# A nanobody on the helices and loops of an Rrf2 family protein

The surface this nanobody is modelled to cover is a patch of helices and neighbouring loops, where aromatic and aliphatic side chains lie among polar and charged ones. It belongs to an Rrf2 family protein from Burkholderiales, and the sequence used here may be just one domain of it.

The target: MRLTDFTDYAFRVILYLSVHDDGLSTIQQISDAYQVSKNHLMKIVQLLGERGWVDTVRGRNGGLRLAPHARTLTVGTDCARH

The starting nanobody: QVQLQESGGGLVQAGGSLRLSCAAAGRTSSLIAMGWFRQAPGKEREFVGTMLLELGLTYYADSVKGRFIISRDNAKNTVYLQMNSLKPEDTAVYYCAAAPRPSIRAEDYDYWGQGTQVTVSS

Modelled complex:
Amino acid sequence: MRLTDFTDYAFRVILYLSVHDDGLSTIQQISDAYQVSKNHLMKIVQLLGERGWVDTVRGRNGGLRLAPHARTLTVGTDCARH
Amino acid sequence: QVQLQESGGGLVQAGGSLRLSCAAAGRTSSLIAMGWFRQAPGKEREFVGTMLLELGLTYYADSVKGRFIISRDNAKNTVYLQMNSLKPEDTAVYYCAAAPRPSIRAEDYDYWGQGTQVTVSS
Repeated sequence: MRLTDFTDYAFRVILYLSVHDDGLSTIQQISDAYQVSKNHLMKIVQLLGERGWVDTVRGRNGGLRLAPHARTLTVGTDCARH
Repeated sequence: QVQLQESGGGLVQAGGSLRLSCAAAGRTSSLIAMGWFRQAPGKEREFVGTMLLELGLTYYADSVKGRFIISRDNAKNTVYLQMNSLKPEDTAVYYCAAAPRPSIRAEDYDYWGQGTQVTVSS
């Protein structure tokens, strides 16, 4: 994988998780969405985890999510619209 | 609050280059992404490219990939858009925007500059 492909897919992993923020996502789900091998995604996720962007939850029902500081704020003024 | 100030727009011949700058001021610590959108007359605002500030990761629209480069000067809270190999189709008002989350959608960008005109003559 070229370096530009690695950084492109790292950004796409972050985008995927930001859109699917109502739970955990698996490496397989992301692999299927982007048609990228699980081995390449595991390396990307490892880097993002080391940098504090992605939380990994281990176990049978585990998965990936954005770390709290990488998520948007969704509270406050939105209450006025409901 | 965050204020964005753009500069660097102008008139250039096709094939030429321009560099846009966007300086961020105010409470910038909550910003996650800074990027660029553009709007040609009569068209919807279009994503150009963005950078995740902490990681320095960039992402570009297909129409500009390989020609446009986003970079950052951390010391000045400034993001740049280097535009190379410009085409008449790149003519638009270019907006700097900033968001508290990763996104390529304009709706997710909370802060916007005033816009700077880029005109590429044939």

Every structure and every effect on binding below comes from computation, and none has been measured. Residues are numbered sequentially along each chain, without an antibody numbering scheme. CDR1, CDR2 and CDR3 are the nanobody's binding loops.

Each candidate makes one or more replacements in the working design, the best version so far, and is compared with it. We begin with the starting nanobody, which cannot be placed on the target with confidence.

## The CDR3 loop

Does R101→L, in CDR3, leave the target bound more firmly? No, less firmly, by prediction. A long, positive side chain gives way to a shorter, greasy one, but neither version settles into a reliable pose. There are no contacts to explain the drop, and R101 stays.

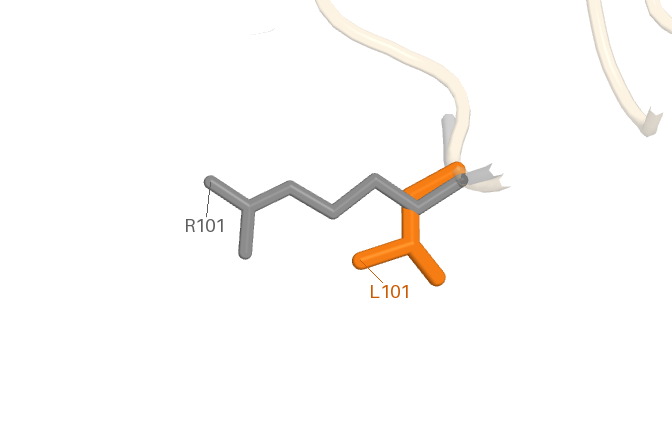
R101→L, with the old binder overlaid on the new pose and no target residue near enough to draw; close-ups show old side chains in gray, new ones in orange and target residues in blue. Dashes in these pictures mark polar contacts in a single prediction; the text goes by what most predictions agree on, which may be fewer bonds.

What verdict would you give P102→V, next door? Favourable: predicted binding rises sharply. A credible complex now appears, with V102 resting against the target's F11, W53 and T74 and making a backbone-to-backbone hydrogen bond with its L73. Valine offers a compact nonpolar side chain and the backbone NH that proline lacks, and either could help seat the loop. This candidate becomes the working design.

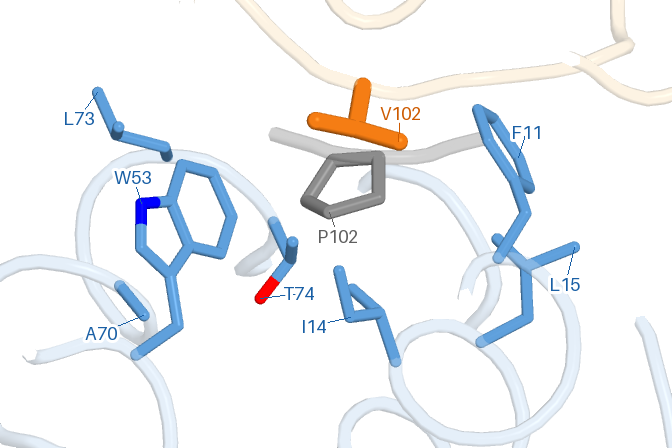
P102→V, with the target's F11, W53, L73 and T74 among the residues drawn.

## CDR2, CDR1 and the target's aromatic rings

Does modelled binding survive L55→Y, in CDR2, intact? No, it weakens severely. L55 lies against the target's W53 and R51, whose side chain has a hydrocarbon stem that can suit a nonpolar neighbour. With tyrosine the pose is no longer trustworthy, perhaps because a broad, rigid ring fits poorly here. Leucine is kept.

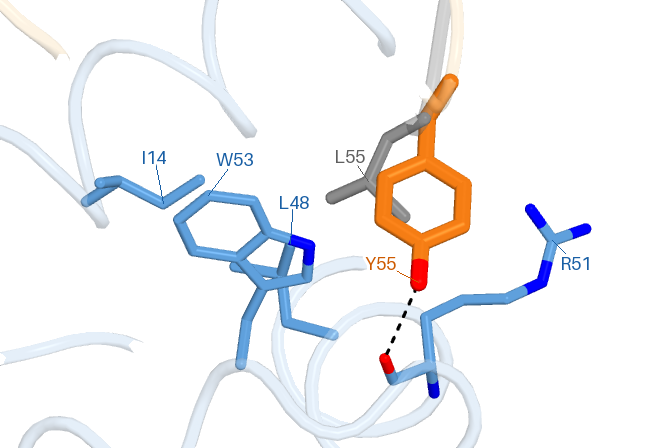
L55→Y beside the target's I14, L48, R51 and W53.

I'm curious about A33→N, in CDR1: is the target expected to be held more firmly? Yes, more firmly. Alanine has no consistent contact, and asparagine only grazes the target's F11, which hardly explains the gain. The neutral amide may help shape the nanobody's own loops. N33 joins V102 in the working design.

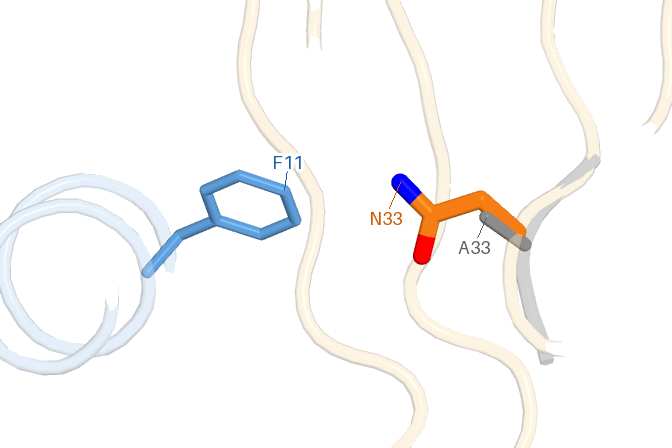
A33→N near the target's F11.

## CDR3 along the target's C-terminal stretch

How would you rate S103→H? Unfavourable: predicted binding goes down. Serine just brushes the target's T77, whereas histidine presses against it, and the nanobody's R101 also comes to rest on the target's L73. More contact does not mean a better design here, and the contacts leave the loss unexplained. S103 stays.

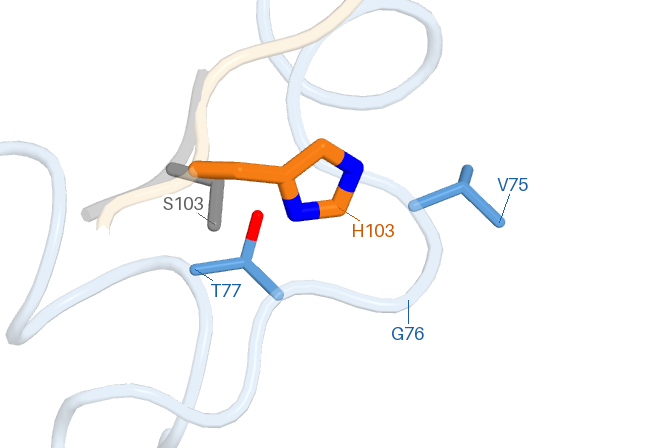
S103→H alongside the target's V75, G76 and T77.

Does binding come through R101→L intact, with V102 and N33 now in place? Yes, the prediction is about level. Arginine skims the target's L73, V75 and T77, and leucine skims L73, T74 and V75. Such light contact probably makes little use of either side chain, and the working design keeps arginine.

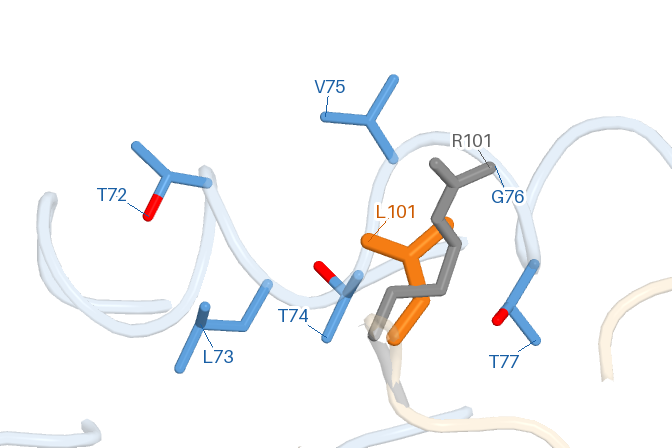
R101→L beside the target's stretch from T72 to T77.

Would R105→T tighten the modelled hold on the target? No, it is about as firm as before. R105 has a glancing contact with the target's D78, while threonine has no regular partner. The opposite charges look like a useful pair, but they seem to contribute little. The replacement is not taken up.

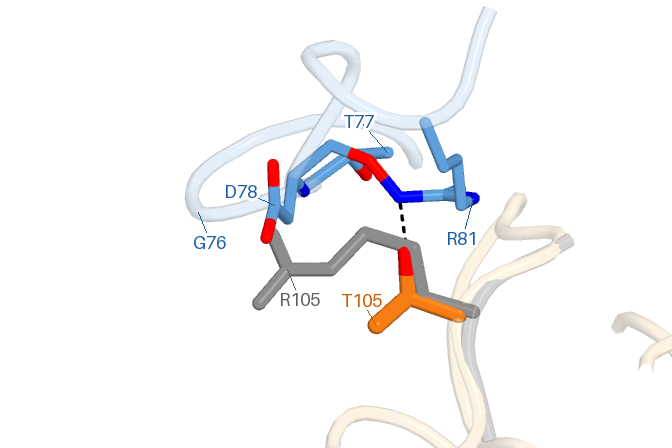
R105→T near the target's T77, D78 and R81.

What is your verdict on N33→S in CDR1, together with V102→L and D108→R in CDR3? Unfavourable: computed binding falls. Serine gives up the light touch on the target's F11. L102 keeps F11, T74 and the backbone bond to L73, and adds a hydrogen bond involving backbone with T77, but loses W53. R108, like the aspartate before it, only skirts the target's G76 and T77, now brushing V75 too.

Losing the tryptophan contact is a plausible cost, though the three effects cannot be separated. None of the replacements is kept.

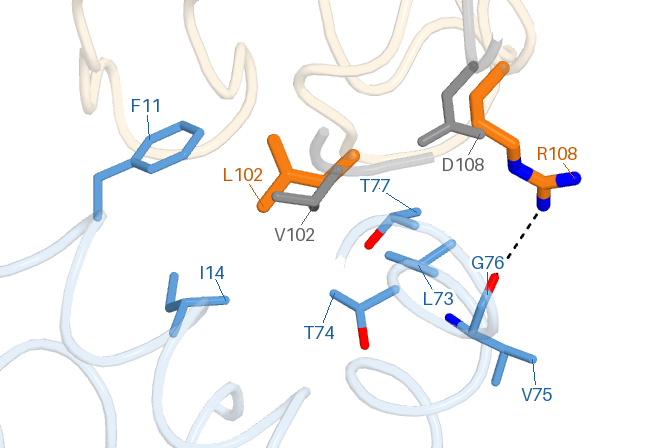
V102→L and D108→R, with the target's F11 and its stretch from L73 to T77.

Does binding withstand V102→I, E107→R and D108→E, all in CDR3? No, it is predicted to weaken. Isoleucine preserves valine's contacts and also leans on the target's L73. Position 107 stays clear of the target with either charge, and position 108 trades a faint touch on the target's G76 and T77 for one on D78. Bringing two acids together could be unhelpful, but no single cause stands out. The working design is unchanged.

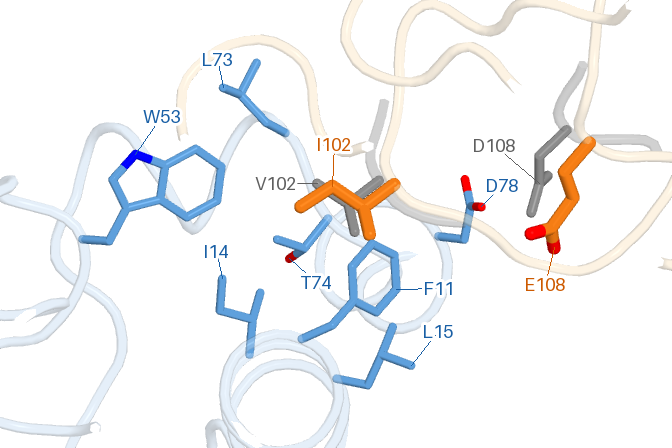
V102→I and D108→E, with the target's F11, W53, L73, T74 and D78.

## CDR2 and CDR3 across the patch

Is the target bound more firmly after L55→P? No, less firmly in the prediction. Proline still meets the target's R51 but no longer reaches W53. The nanobody's neighbouring E54 also loses its packing and its original hydrogen bond with W53, gaining one that involves backbone, while the nanobody's I104 settles against the target's F11. Proline's short, constrained ring probably disturbs how CDR2 wraps the tryptophan. L55 stays.

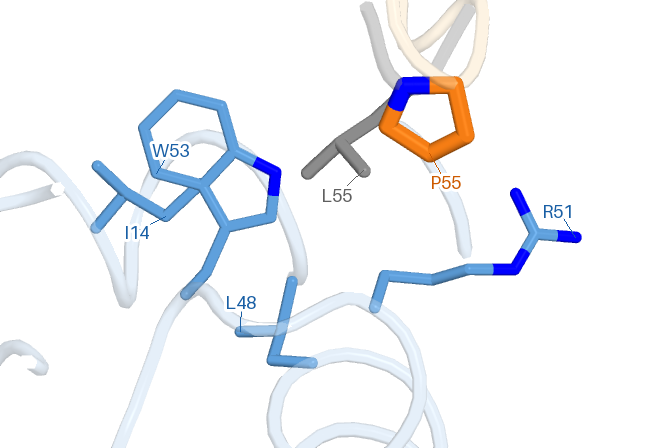
L55→P facing the target's I14, L48, R51 and W53.

What would you make of R101→A? Neutral: predicted binding is flat. Alanine lightly touches the target's L73, G76 and T77, much as arginine brushes L73, V75 and T77. With arginine, leucine and alanine performing alike in this pose, the side chain seems to matter little. The working design stays as it is.

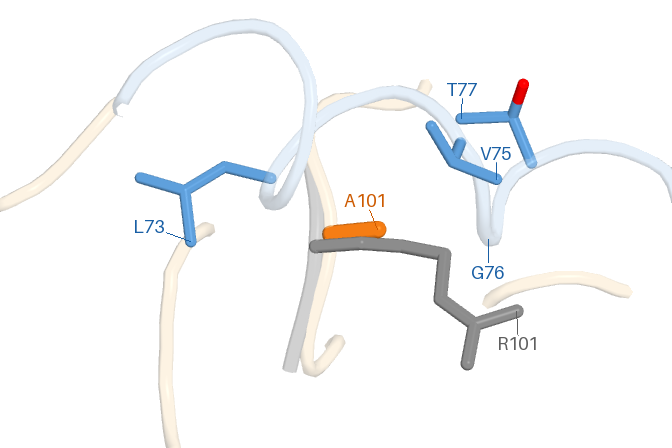
R101→A next to the target's L73, V75, G76 and T77.

Does binding hold up under L57→I and Y59→M in CDR2, combined with R101→L in CDR3? Yes, and it is predicted to improve. I57 covers the target's T7, A10 and F11, just as leucine does. M59 keeps tyrosine's contacts with the target's F11 and R12, but leaves D8 and reaches L15. L101 now sits properly against the target's V75.

The target's D8 also finds new partners: a backbone-to-backbone hydrogen bond with the nanobody's T58, and contact with its framework residue K65. Flexible methionine may follow the helix's nonpolar face while leaving room around that acid. R101→L alone is neutral in the same working design, which points toward the CDR2 pair or a joint effect, but no replacement can take the credit alone. All three are carried forward.

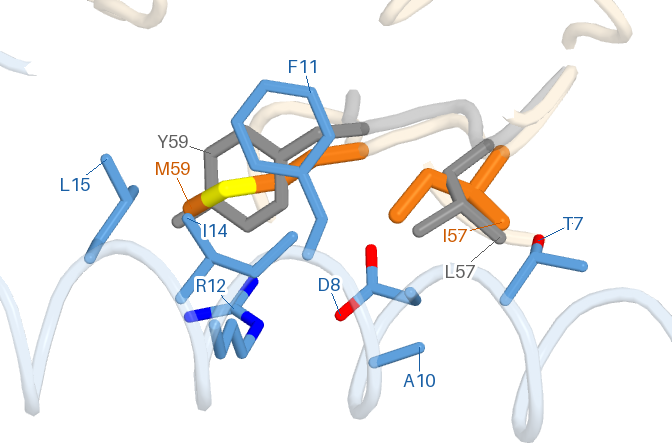
L57→I and Y59→M along the target's helix, including T7, D8, A10, F11, R12 and L15.

## CDR2 and CDR1 around the target's W53 and F11

I wonder about E54→N, in CDR2: does it give a firmer grip? No, the predicted grip is far weaker. E54 both lies against and hydrogen-bonds to the target's W53 and H69, and has a hydrogen bond involving backbone with R51. With asparagine, no dependable pose remains. Being shorter and uncharged, it probably cannot reproduce glutamate's links to the two rings. E54 is retained.

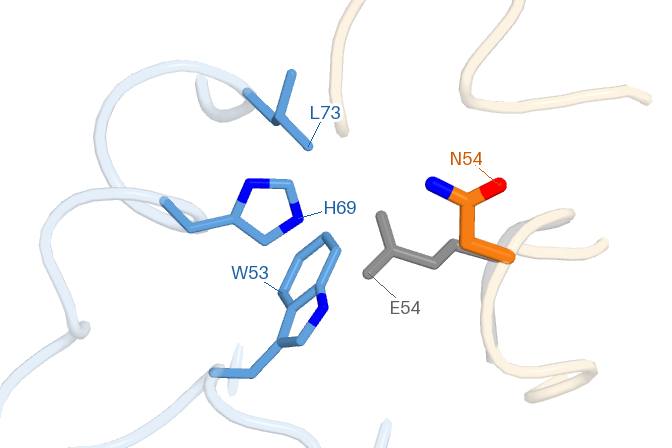
E54→N overlaid on the earlier pose, with the target's W53, H69 and L73.

How would you judge L55→T? Unfavourable: computed binding drops steeply. Leucine's seat on the target's R51 and W53 gives way to a complex too uncertain to interpret. Threonine is smaller and carries a hydroxyl, so it likely offers too little nonpolar surface for this spot. The candidate is set aside.

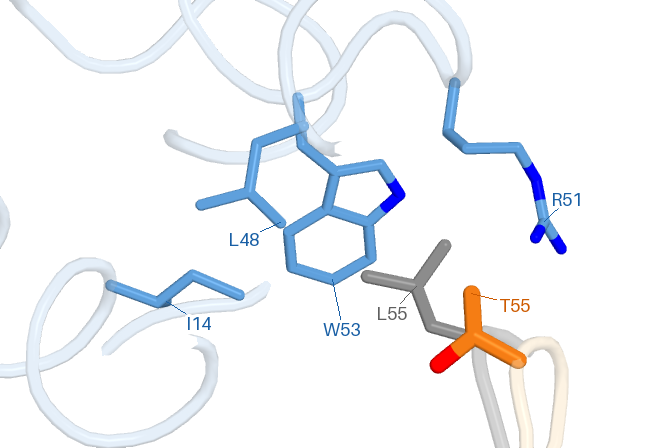
L55→T overlaid on the earlier pose, near the target's L48, R51 and W53.

Does binding survive L55→I intact? Yes, essentially intact by prediction. Isoleucine keeps both contacts, with the target's R51 and W53, although the nanobody's E54 loses its hydrogen bond to R51. Isoleucine branches at the same carbon as threonine, so size and greasiness appear to count for more than branching. With nothing gained, L55 stays.

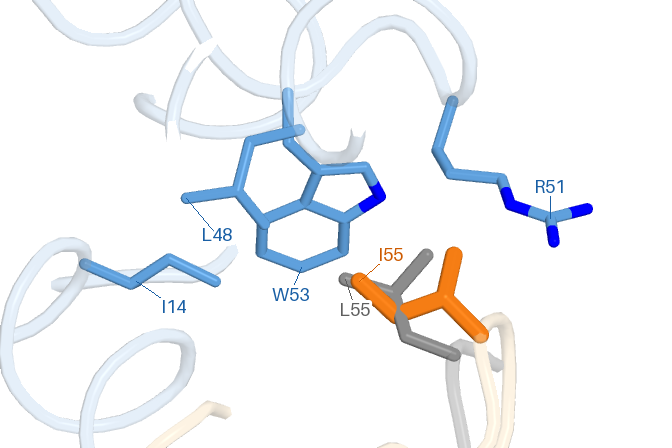
L55→I against the target's R51 and W53, with I14 and L48 also drawn.

Does N33→D, in CDR1, leave the target more tightly held? No, much less tightly, according to the prediction. Aspartate loses the slight contact with the target's F11, and the whole pose shifts. The nanobody's E54 lets go of the target's H69 and loses its hydrogen bond to R51. Aspartate is nearly the same shape as asparagine, so the likely problem is a negative charge close to a nonpolar interface. N33 remains.

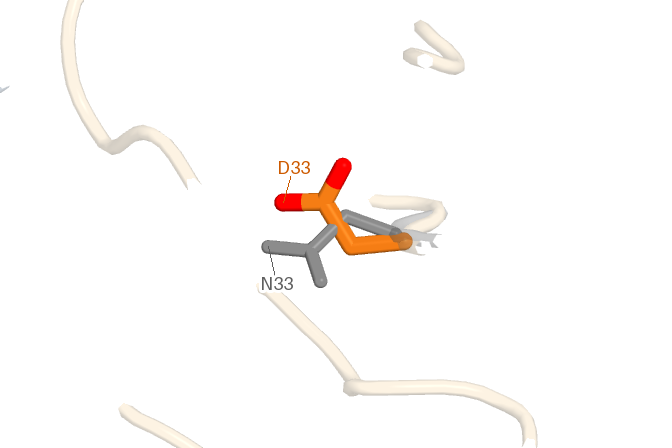
N33→D, with the old binder overlaid on the new pose and no target residue near enough to draw.

What verdict does L55→K earn? Unfavourable: predicted binding falls a long way. Leucine's contacts with the target's R51 and W53 go, along with any convincing pose. Lysine has a hydrocarbon stem, but its positive tip would probably sit near that arginine's like charge. The working design keeps leucine.

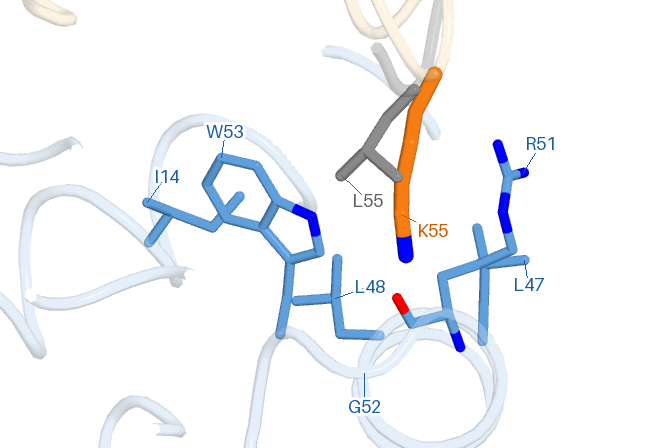
L55→K overlaid on the earlier pose, among the target's L48, R51, G52 and W53.

Can binding tolerate T50→I and T58→H in CDR2, plus R105→W in CDR3? No, it is predicted to weaken greatly. In the working design, T50 rests on the target's F11, T58 hydrogen-bonds to its T7 and to the backbone of D8, and R105 just grazes its C79. The candidate has no reliable placement. Bulkier residues at the threonine positions might crowd the helix, but the culprit cannot be singled out, and all three replacements are dropped.

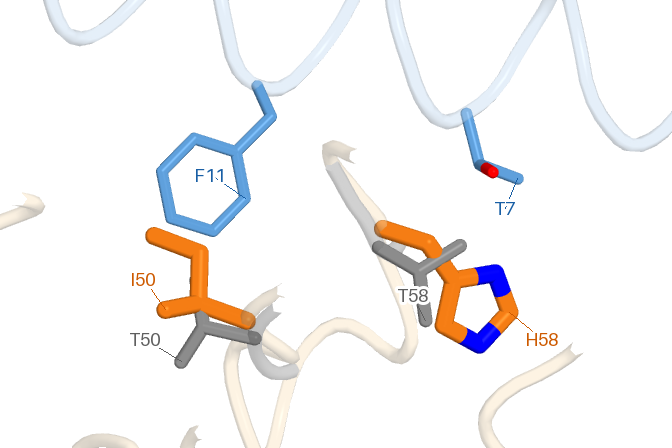
T58→H and T50→I overlaid on the earlier pose, with the target's T7 and F11.

Do N33→R in CDR1, with L52→Y and T58→S in CDR2, strengthen the hold? No, the modelled hold is far weaker. Beforehand, N33 brushes the target's F11, L52 lies against F11 and W53, and T58 bonds to T7 and D8. Afterwards, the complex cannot be predicted with confidence. Serine keeps a hydroxyl, so the larger arginine and tyrosine are natural suspects, though none of the three is tested alone. They are not kept.

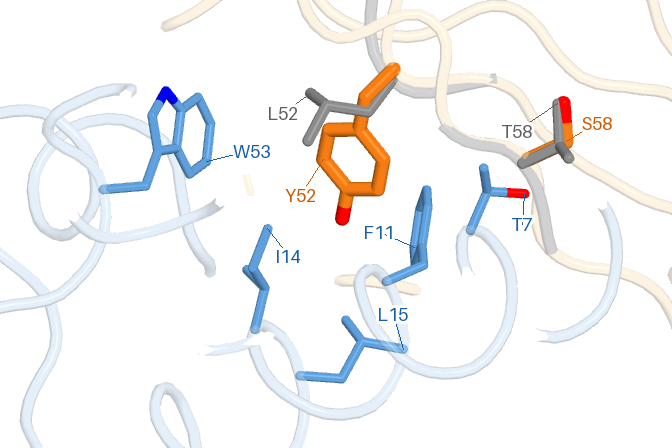
L52→Y and T58→S overlaid on the earlier pose, with the target's T7, F11, L15 and W53.

## The whole interface

The best design overall carries A33→N, L57→I, Y59→M, R101→L and P102→V. It is predicted to bind far better than the starting nanobody, and its modelled interface is confident.

Its sequence: QVQLQESGGGLVQAGGSLRLSCAAAGRTSSLINMGWFRQAPGKEREFVGTMLLELGITMYADSVKGRFIISRDNAKNTVYLQMNSLKPEDTAVYYCAAAPLVSIRAEDYDYWGQGTQVTVSS

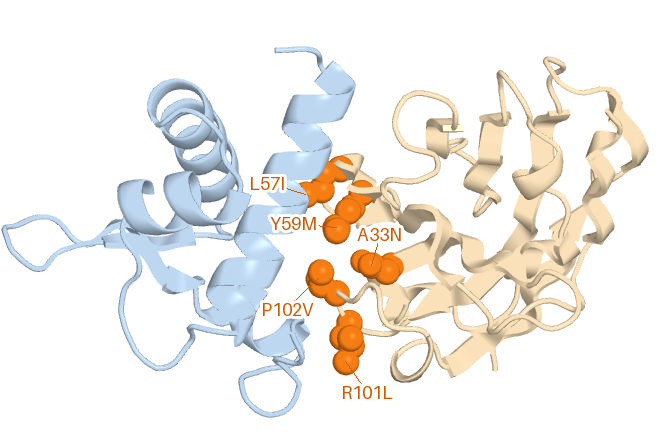
The whole final complex, with the target in pale blue, the nanobody in pale orange and the side chains that differ from the start as orange spheres.

What does this target want? The predictions favour a largely nonpolar cover over its F11 and W53. The nanobody's L52 and V102 touch both rings, while T50, I57 and M59 surround F11. At the edge, the nanobody's I32 and L101 rest on the target's L73 and V75. Valine is the best-supported choice at 102, where it also bonds to the backbone of the target's L73. Leucine and isoleucine there appear only in combinations that fare worse.

Nanobody position 55, facing the target's R51 and W53, is predicted to need a medium-sized aliphatic side chain, either leucine or isoleucine. Polar anchors complete the fit: the nanobody's E54 reaches the target's W53 and H69, its T58 bonds to T7 and D8, and its Y60 and K65 meet D8 through a backbone hydrogen bond and a salt bridge, respectively. K65 also sits near the like charge of the target's R12. Neutral asparagine is favoured at nanobody position 33, while 101 and 105 seem more forgiving.

On the nanobody, the predictions argue against proline at 102, asparagine at 54, aspartate at 33, histidine at 103, and tyrosine, proline, threonine or lysine at 55.